# Nanobody recognition of a Spirochaetales acylphosphatase

A histidine on a helix of this Spirochaetales acylphosphatase offers a binder both a ring to pack against and nitrogens for hydrogen bonding. Beside it runs a strand rich in charged residues.

Target sequence: MDEKNPLKAVHCKIFGIVQGVGFRYSAQAEARRLGLVGWVRNCSDGSVELYAEGSSAQLRQLVVWLHHGPPGAEVERVETKDAKPAGTFQRFSIT

Starting nanobody: EVQLVESGGGLVQAGGSLRLFCAASGFTVSSVNMAWLRQAPGKRREWVAMILRDGLLHYADSVKDRFTISRDNAKNTVSLQMNSLKPEDTAIYFCAAIFQSRGEKITYTYHWGQGTQVTVSS

Predicted complex (target, then binder):
């Protein structure tokens, strides 16, 4: 844990044409590139839900990526909320 | 009222250059994240470039090193310089403003204009 960059967490929900376009797999790849841990899943309402832990700088970069996602996605709305980190995740998983 | 008007599109030969402009009204372009997106025939709209409020720039891999997004705060415009154009860059190009709500939950929403056509001939 970097003492200058305390662990932060964000909970996100992404709306649009975001399922069936490789969004979860691309989000996992982006999160891993940024050194983030957590999870991403498809929701029954057609949205994608994501939880991530890491530095505020890397979380900000992930949120920037969420505005567009992979080729083929059409993101129409992103909701984010700060969350209290659990500190127990070891990887970024698709669930 | 928020309005975004794109201009500068046209027909250009492969390898050529074109500069798009986005005139904004109803808000200040430096107060929000701004983006360019494009939509080719029969395809979904895809993002191209983004300039954040703090000036940080992001580009799609397919246009990196060929396109440059910039912002002119005095004119309240955003532009997209497109160099080394390819036929696959043919699309309607849209300027977008990404508004951010305040509070514990932050919602990002998009406004965009009617677009400008770019056609790259081989």
């Amino acid at each position: 844990m970097d003492e200058k960059n305390p662990l932060k967490a964000v909970h996100c929900k992404i709306f649009g044409i975001v399922q069936g376009v490789g969004f979860r797999y691309s989000a996992q790849a982006e999160a891993r590139r940024l050194g983030l841990v957590g999870w991403v899943r498809n929701c029954s309402d057609g949205s994608v839900e994501l939880y991530a832990e890491g530095s505020s700088a890397q979380l900000r970069q992930l949120v920037v990526w969420l505005h567009h996602g992979p080729p083929g996605a059409e993101v129409e709305r992103v909701e984010t909320k700060d969350a209290k980190p659990a500190g127990t995740f070891q990887r970024f998983s698709i669930t | 009222e928020v309005q975004l008007v794109e201009s500068g599109g046209g027909l250009v030969q492969a390898g050529g250059s074109l500069r798009l402009f986005c005139a904004a009204s109803g808000f200040t372009v430096s107060s929000v994240n701004m983006a360019w997106l494009r939509q080719a025939p029969g395809k979904r709209r895809e993002w191209v470039a983004m300039i954040l409020r703090d000036g940080l720039l992001h580009y799609a891999d397919s246009v990196k090193d060929r396109f440059t997004i910039s912002r002119d705060n005095a004119k309240n415009t955003v532009s997209l310089q497109m160099n080394s154009l390819k036929p696959e860059d043919t699309a309607i190009y849209f300027c977008a403003a990404i508004f951010q709500s305040r509070g514990e939950k932050i919602t990002y929403t998009y406004h965009w204009g009617q677009g400008t056509q770019v056609t790259v001939s081989s």

All structures and outcomes here are computed, by predicting each complex and assessing its interface, and none is measured. Numbering is sequential along each chain and follows no antibody scheme.

Initially, the binder's CDR3 loop pairs with the target strand through backbone hydrogen bonds to Val78 and Thr80, and also reaches that histidine, His67. CDR2 meets the target helix at Arg60, Val64 and His67, while framework Trp47 contacts target His68. Each mutant is made from the baseline, the best binder so far, and compared with it.

1. E104D shortens a CDR3 glutamate that grazes target Thr80, Lys81 and Asp82. Predicted affinity is essentially unchanged, and the baseline stays. Asp104 brushes only Lys81, on which binder Lys105 now packs, suggesting a peripheral role for the acid.

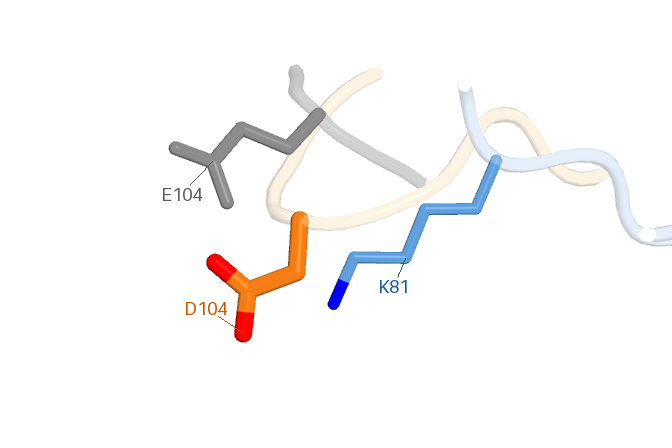
E104D near target Lys81, with the old side chain gray, the new orange and target residues blue. The close-ups each come from a single predicted structure, whose polar contacts are dashed; only those that persist from model to model count as bonds in the text.

2. H58Y/T107K replaces a CDR2 histidine resting on target Val64 and a CDR3 threonine against target Arg77 and Glu79. Predicted affinity is far lower, and no reliable binding mode emerges. Tyrosine may crowd the helix, or Arg77 may repel the lysine.

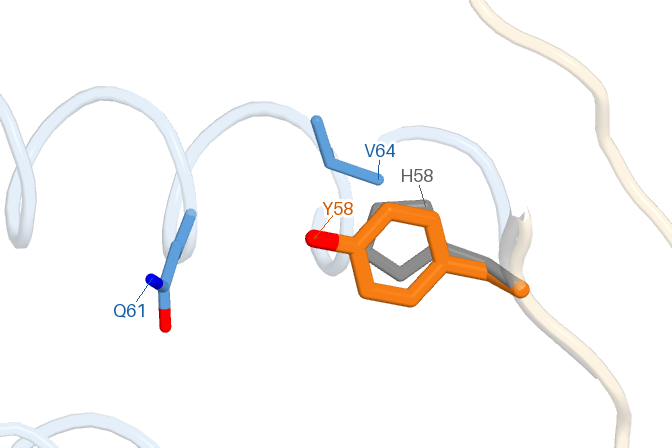
H58Y overlaid on the baseline pose, with target Gln61 and Val64.

3. I106M/Y108V alters the CDR3 residues whose backbones bond to target Thr80 and Val78; the tyrosine also lies against target Val63, His67 and Val78. The modelled interface deteriorates sharply, leaving the binder's placement uncertain. Valine probably cannot fill the ring's space, although methionine may share the blame.

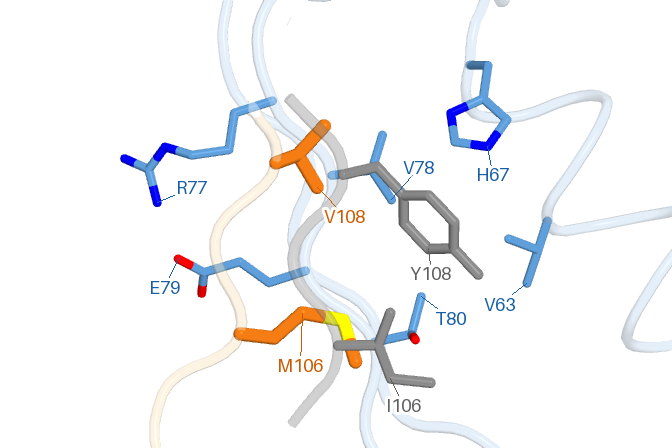
I106M/Y108V overlaid on the baseline pose, with target Val63, His67, Val78 and Thr80.

4. N33L/Y110F changes a CDR1 asparagine that skims target His67 and a CDR3 tyrosine that hydrogen-bonds to its side chain and backbone. The mutant is predicted to bind much more weakly, without a settled pose. Losing the tyrosine hydroxyl is a plausible cause, though not separable from N33L.

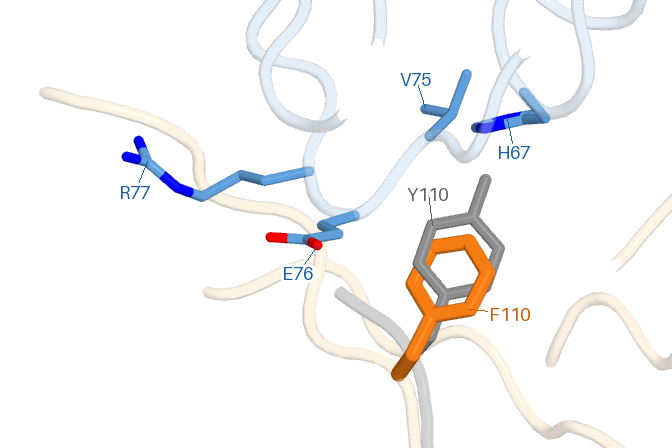
Y110F overlaid on the baseline pose, with target His67, Val75, Glu76 and Arg77.

5. Y108H changes only the tyrosine lying against target Val63, His67 and Val78. Predicted affinity is much lower, and the new contacts cannot be assigned. A smaller, more polar ring apparently fits poorly between helix and strand.

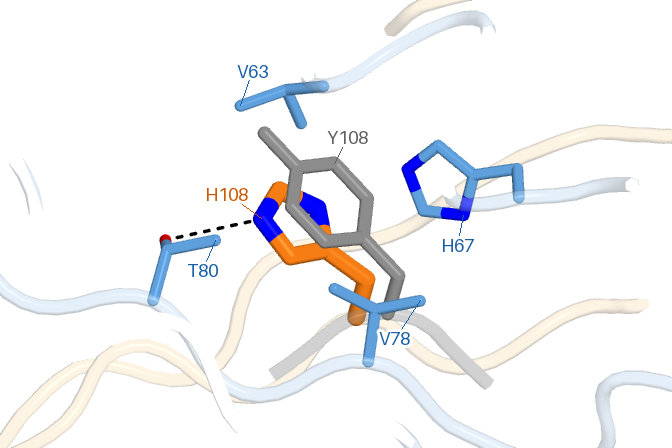
Y108H with target Val63, His67, Val78 and Thr80.

6. L52I exchanges a CDR2 leucine on target Val64 for its isomer. The modelled interface deteriorates severely, with no dependable pose. Since size is conserved, branching next to the backbone may disturb the loop or its packing.

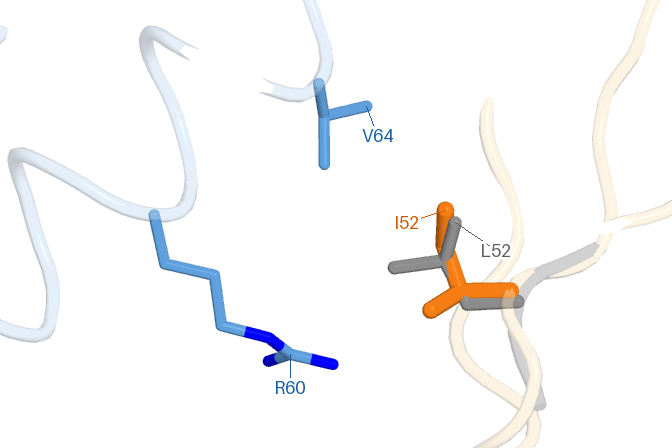
L52I overlaid on the baseline pose, with target Arg60 and Val64.

7. H58I/K105L replaces the histidine on target Val64 and a CDR3 lysine salt-bridged to target Glu79. Predicted binding is far weaker, and the complex is poorly defined. Leucine cannot keep the charge pair, but losing the histidine could matter as much.

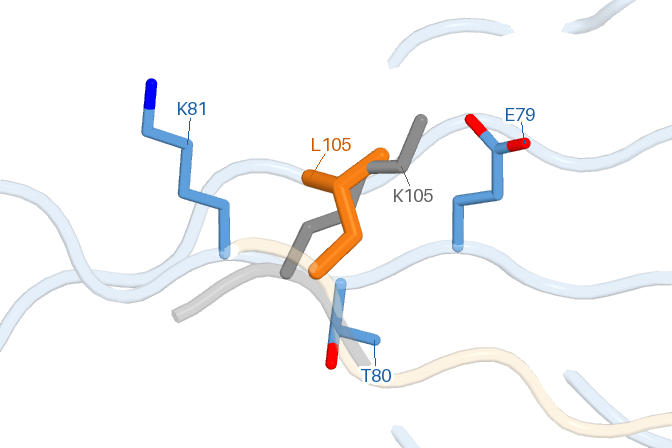
K105L with target Glu79, Thr80 and Lys81.

8. L56Y enlarges a CDR2 leucine that just reaches target Arg60. This mutant is predicted to bind far more tightly and becomes the baseline. Tyr56 packs against Arg60, probably because an aromatic face suits arginine's flat, positive group. Elsewhere, binder Arg44 gains a salt bridge to target Glu74, while binder Trp47 and Met50 gain packing on target His67 and Val64, respectively.

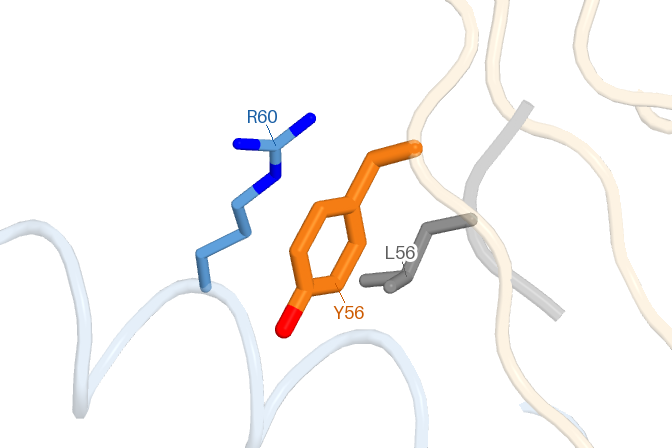
L56Y beside target Arg60.

9. I106F puts a ring on the residue whose backbone pairs with target Thr80. Predicted affinity is far lower, with no trustworthy pose. Backbone bonding alone does not explain this; isoleucine's preference for extended strands may help hold CDR3 in shape.

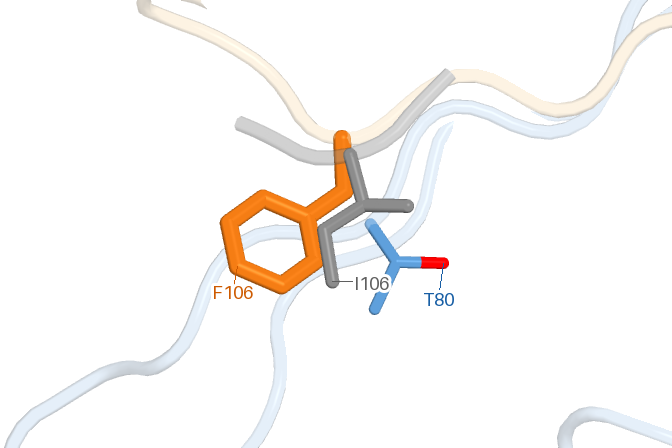
I106F beside target Thr80.

10. E104D returns on a baseline where Glu104 forms a salt bridge with target Lys81. The modelled interface holds about level, and the mutation is not kept. Aspartate preserves the bridge, so charge seems more relevant than length here.

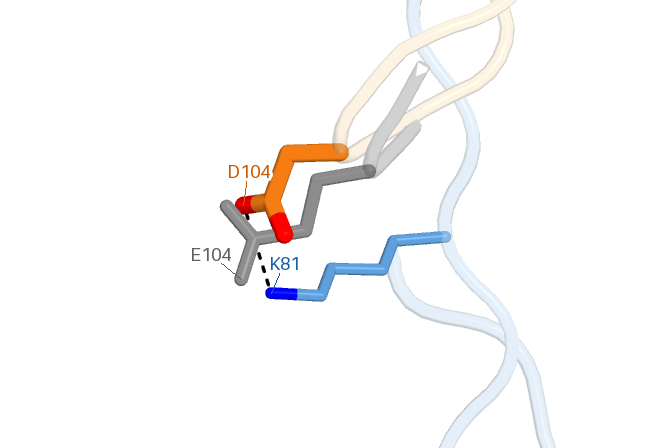
E104D beside target Lys81.

11. Y110T removes a ring that now hydrogen-bonds to target His67 and lies against His67, Val75 and Glu76. The mutant is predicted to bind far more weakly and cannot be placed reliably. Threonine has a hydroxyl but presumably lacks the necessary reach and surface.

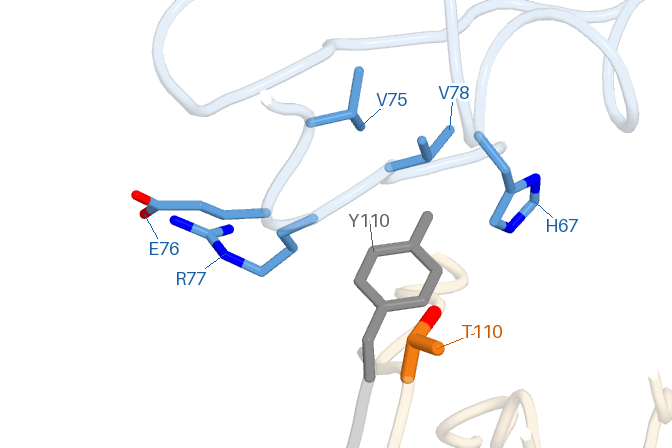
Y110T with target His67 and Val75 through Val78.

12. H58M substitutes a flexible chain for the ring on target Val64. The modelled interface deteriorates greatly, leaving the contacts unresolved. Together with the earlier tyrosine and isoleucine mutants, this suggests a need for histidine's particular shape or polarity.

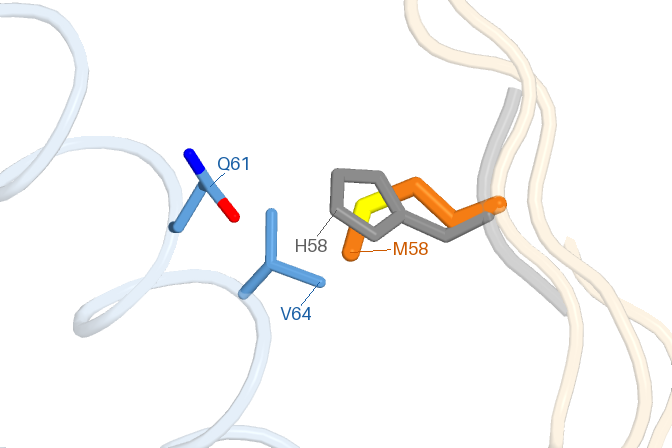
H58M overlaid on the baseline pose, with target Gln61 and Val64.

13. N33G/Q100A trims CDR1 and CDR3 residues that have no persistent target contact in this baseline. Predicted affinity is higher, and both mutations are carried forward. Neither new residue engages the target steadily, and binder Tyr108 loses its packing on target Val63, so the contacts do not explain the gain.

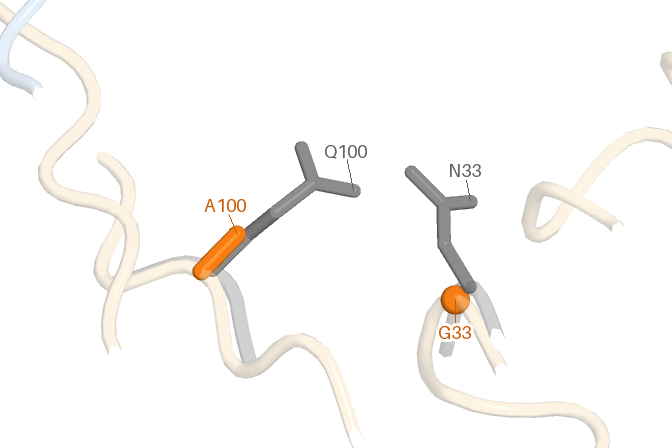
N33G/Q100A, with no target residue close enough to draw.

14. S101R/T107I changes a CDR3 serine without a steady target partner and the threonine against target Arg77 and Glu79. The modelled interface improves, making this the baseline. Arg101 finds no lasting contact, while Ile107 keeps threonine's partners. Isoleucine may better cover their hydrocarbon stems, but neither mutation is tested alone.

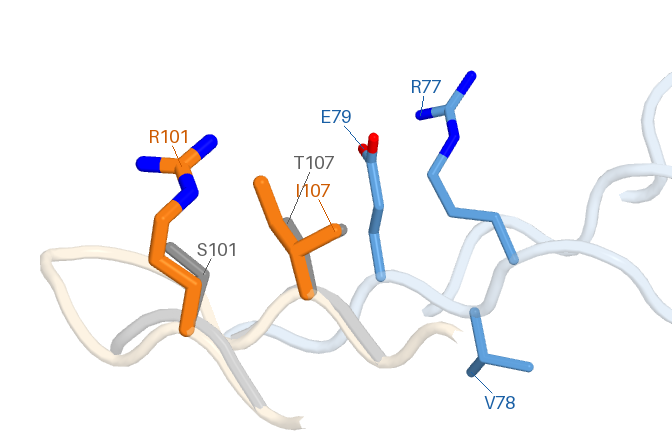
S101R/T107I with target Arg77, Val78 and Glu79.

15. K105E/Y110L reverses the charge paired with target Glu79 and replaces the tyrosine bonded to target His67. Predicted affinity is much lower, and no clear pose remains. Repulsion between glutamates, loss of the tyrosine's ring and hydroxyl, or both could be responsible.

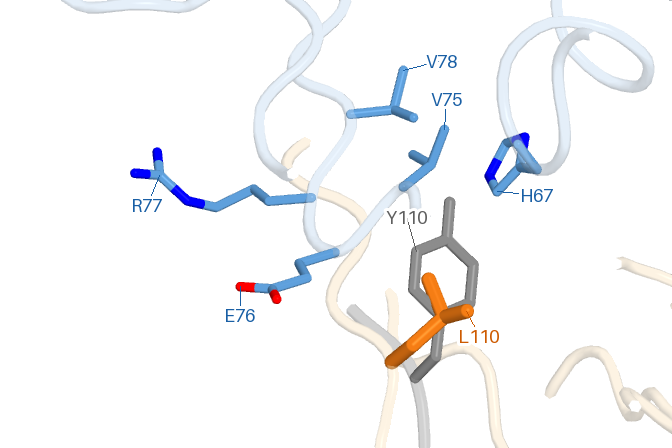
Y110L with target His67 and Val75 through Val78.

16. L52A/E104D shortens a leucine that now only grazes target Arg60 and Val64, and a glutamate that packs and pairs with target Lys81. The mutant is predicted to bind more weakly. Ala52 brushes only Arg60, and Asp104 scarcely reaches Lys81, losing the salt bridge. Either loss could contribute.

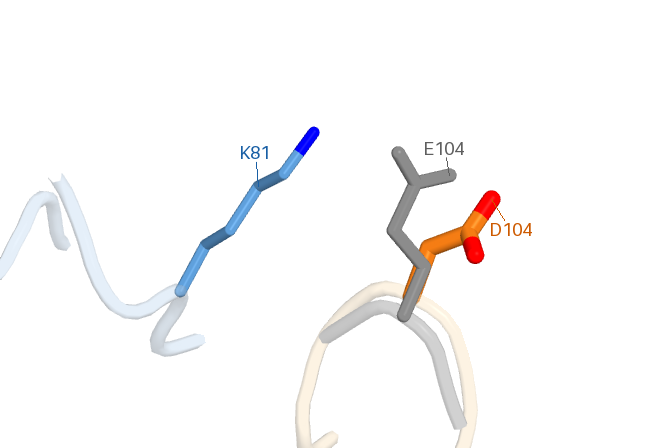
E104D near target Lys81.

17. I106F/Y108R changes both strand-pairing residues, including the tyrosine now resting on target His67, Val78 and Thr80. The modelled interface deteriorates sharply, with no credible placement. I106F was already damaging alone, so any added cost of arginine is unknown.

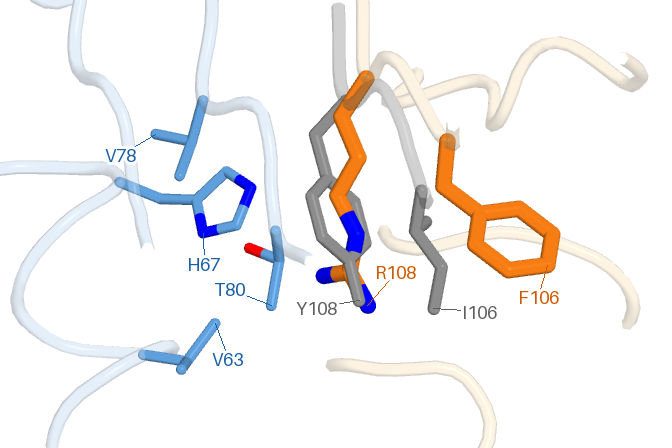
I106F/Y108R with target Val63, His67, Val78 and Thr80.

18. T109P replaces a CDR3 threonine lying against target Arg77. Predicted affinity is far lower, and the binding geometry is uncertain. Proline restricts the backbone and lacks an amide hydrogen, probably distorting the stretch between binder Tyr108 and Tyr110.

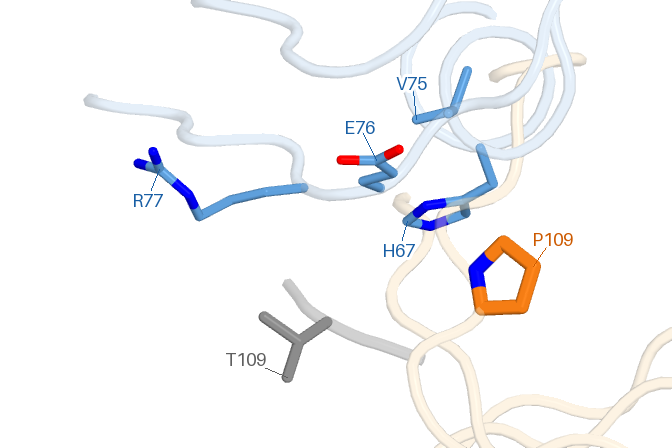
T109P overlaid on the baseline pose, with target His67, Val75, Glu76 and Arg77.

19. T28S/L52A alters a CDR1 threonine with no stable target contact and the leucine skimming target Arg60 and Val64. Predicted affinity is lower. Ser28 remains unengaged, and Ala52 only brushes Arg60. Both mutants carrying L52A fare worse, suggesting that leucine supports local packing despite its light contact.

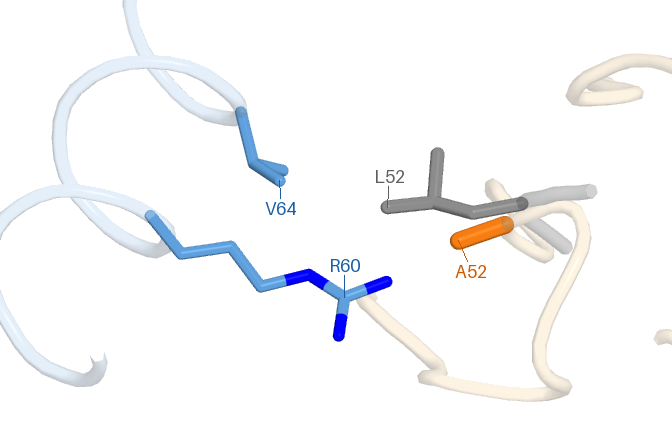
L52A with target Arg60 and Val64.

The best design is mutant 14, which carries N33G/L56Y/Q100A/S101R/T107I relative to the start. It is predicted to bind far more tightly than the starting nanobody, through a confidently modelled interface.

Final sequence: EVQLVESGGGLVQAGGSLRLFCAASGFTVSSVGMAWLRQAPGKRREWVAMILRDGYLHYADSVKDRFTISRDNAKNTVSLQMNSLKPEDTAIYFCAAIFARRGEKIIYTYHWGQGTQVTVSS

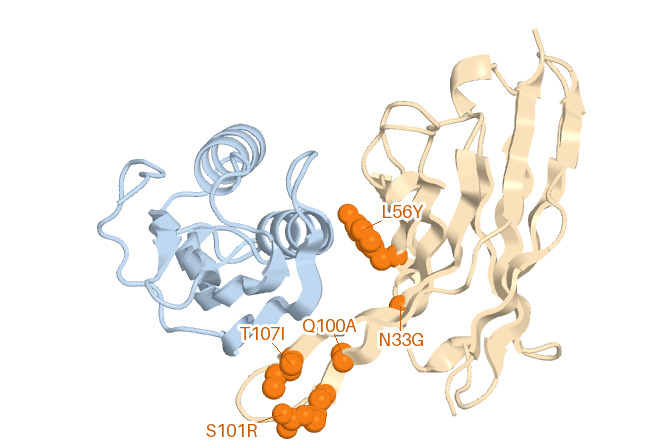
The final complex, with the target pale blue, the binder pale orange and side chains differing from the start as orange spheres.

Against this target, the predictions favor an extended CDR3 whose Ile106 and Tyr108 pair through their backbones with target Thr80 and Val78. Tyrosines at binder positions 108 and 110 link that strand to target His67, the latter adding a hydrogen bond. Binder Lys105 and Glu104 supply complementary charges for target Glu79 and Lys81.

Along the helix, they favor aromatic Tyr56 and acidic Asp54 against target Arg60, with binder His58 on target Val64 and binder Leu52 nearby. Small residues at binder positions 33 and 100 are supported only as a pair, as are Arg101 and Ile107. The predictions argue against shrinking either CDR3 tyrosine, placing phenylalanine at 106 or proline at 109, and replacing His58 or Leu52, even with a side chain of similar size.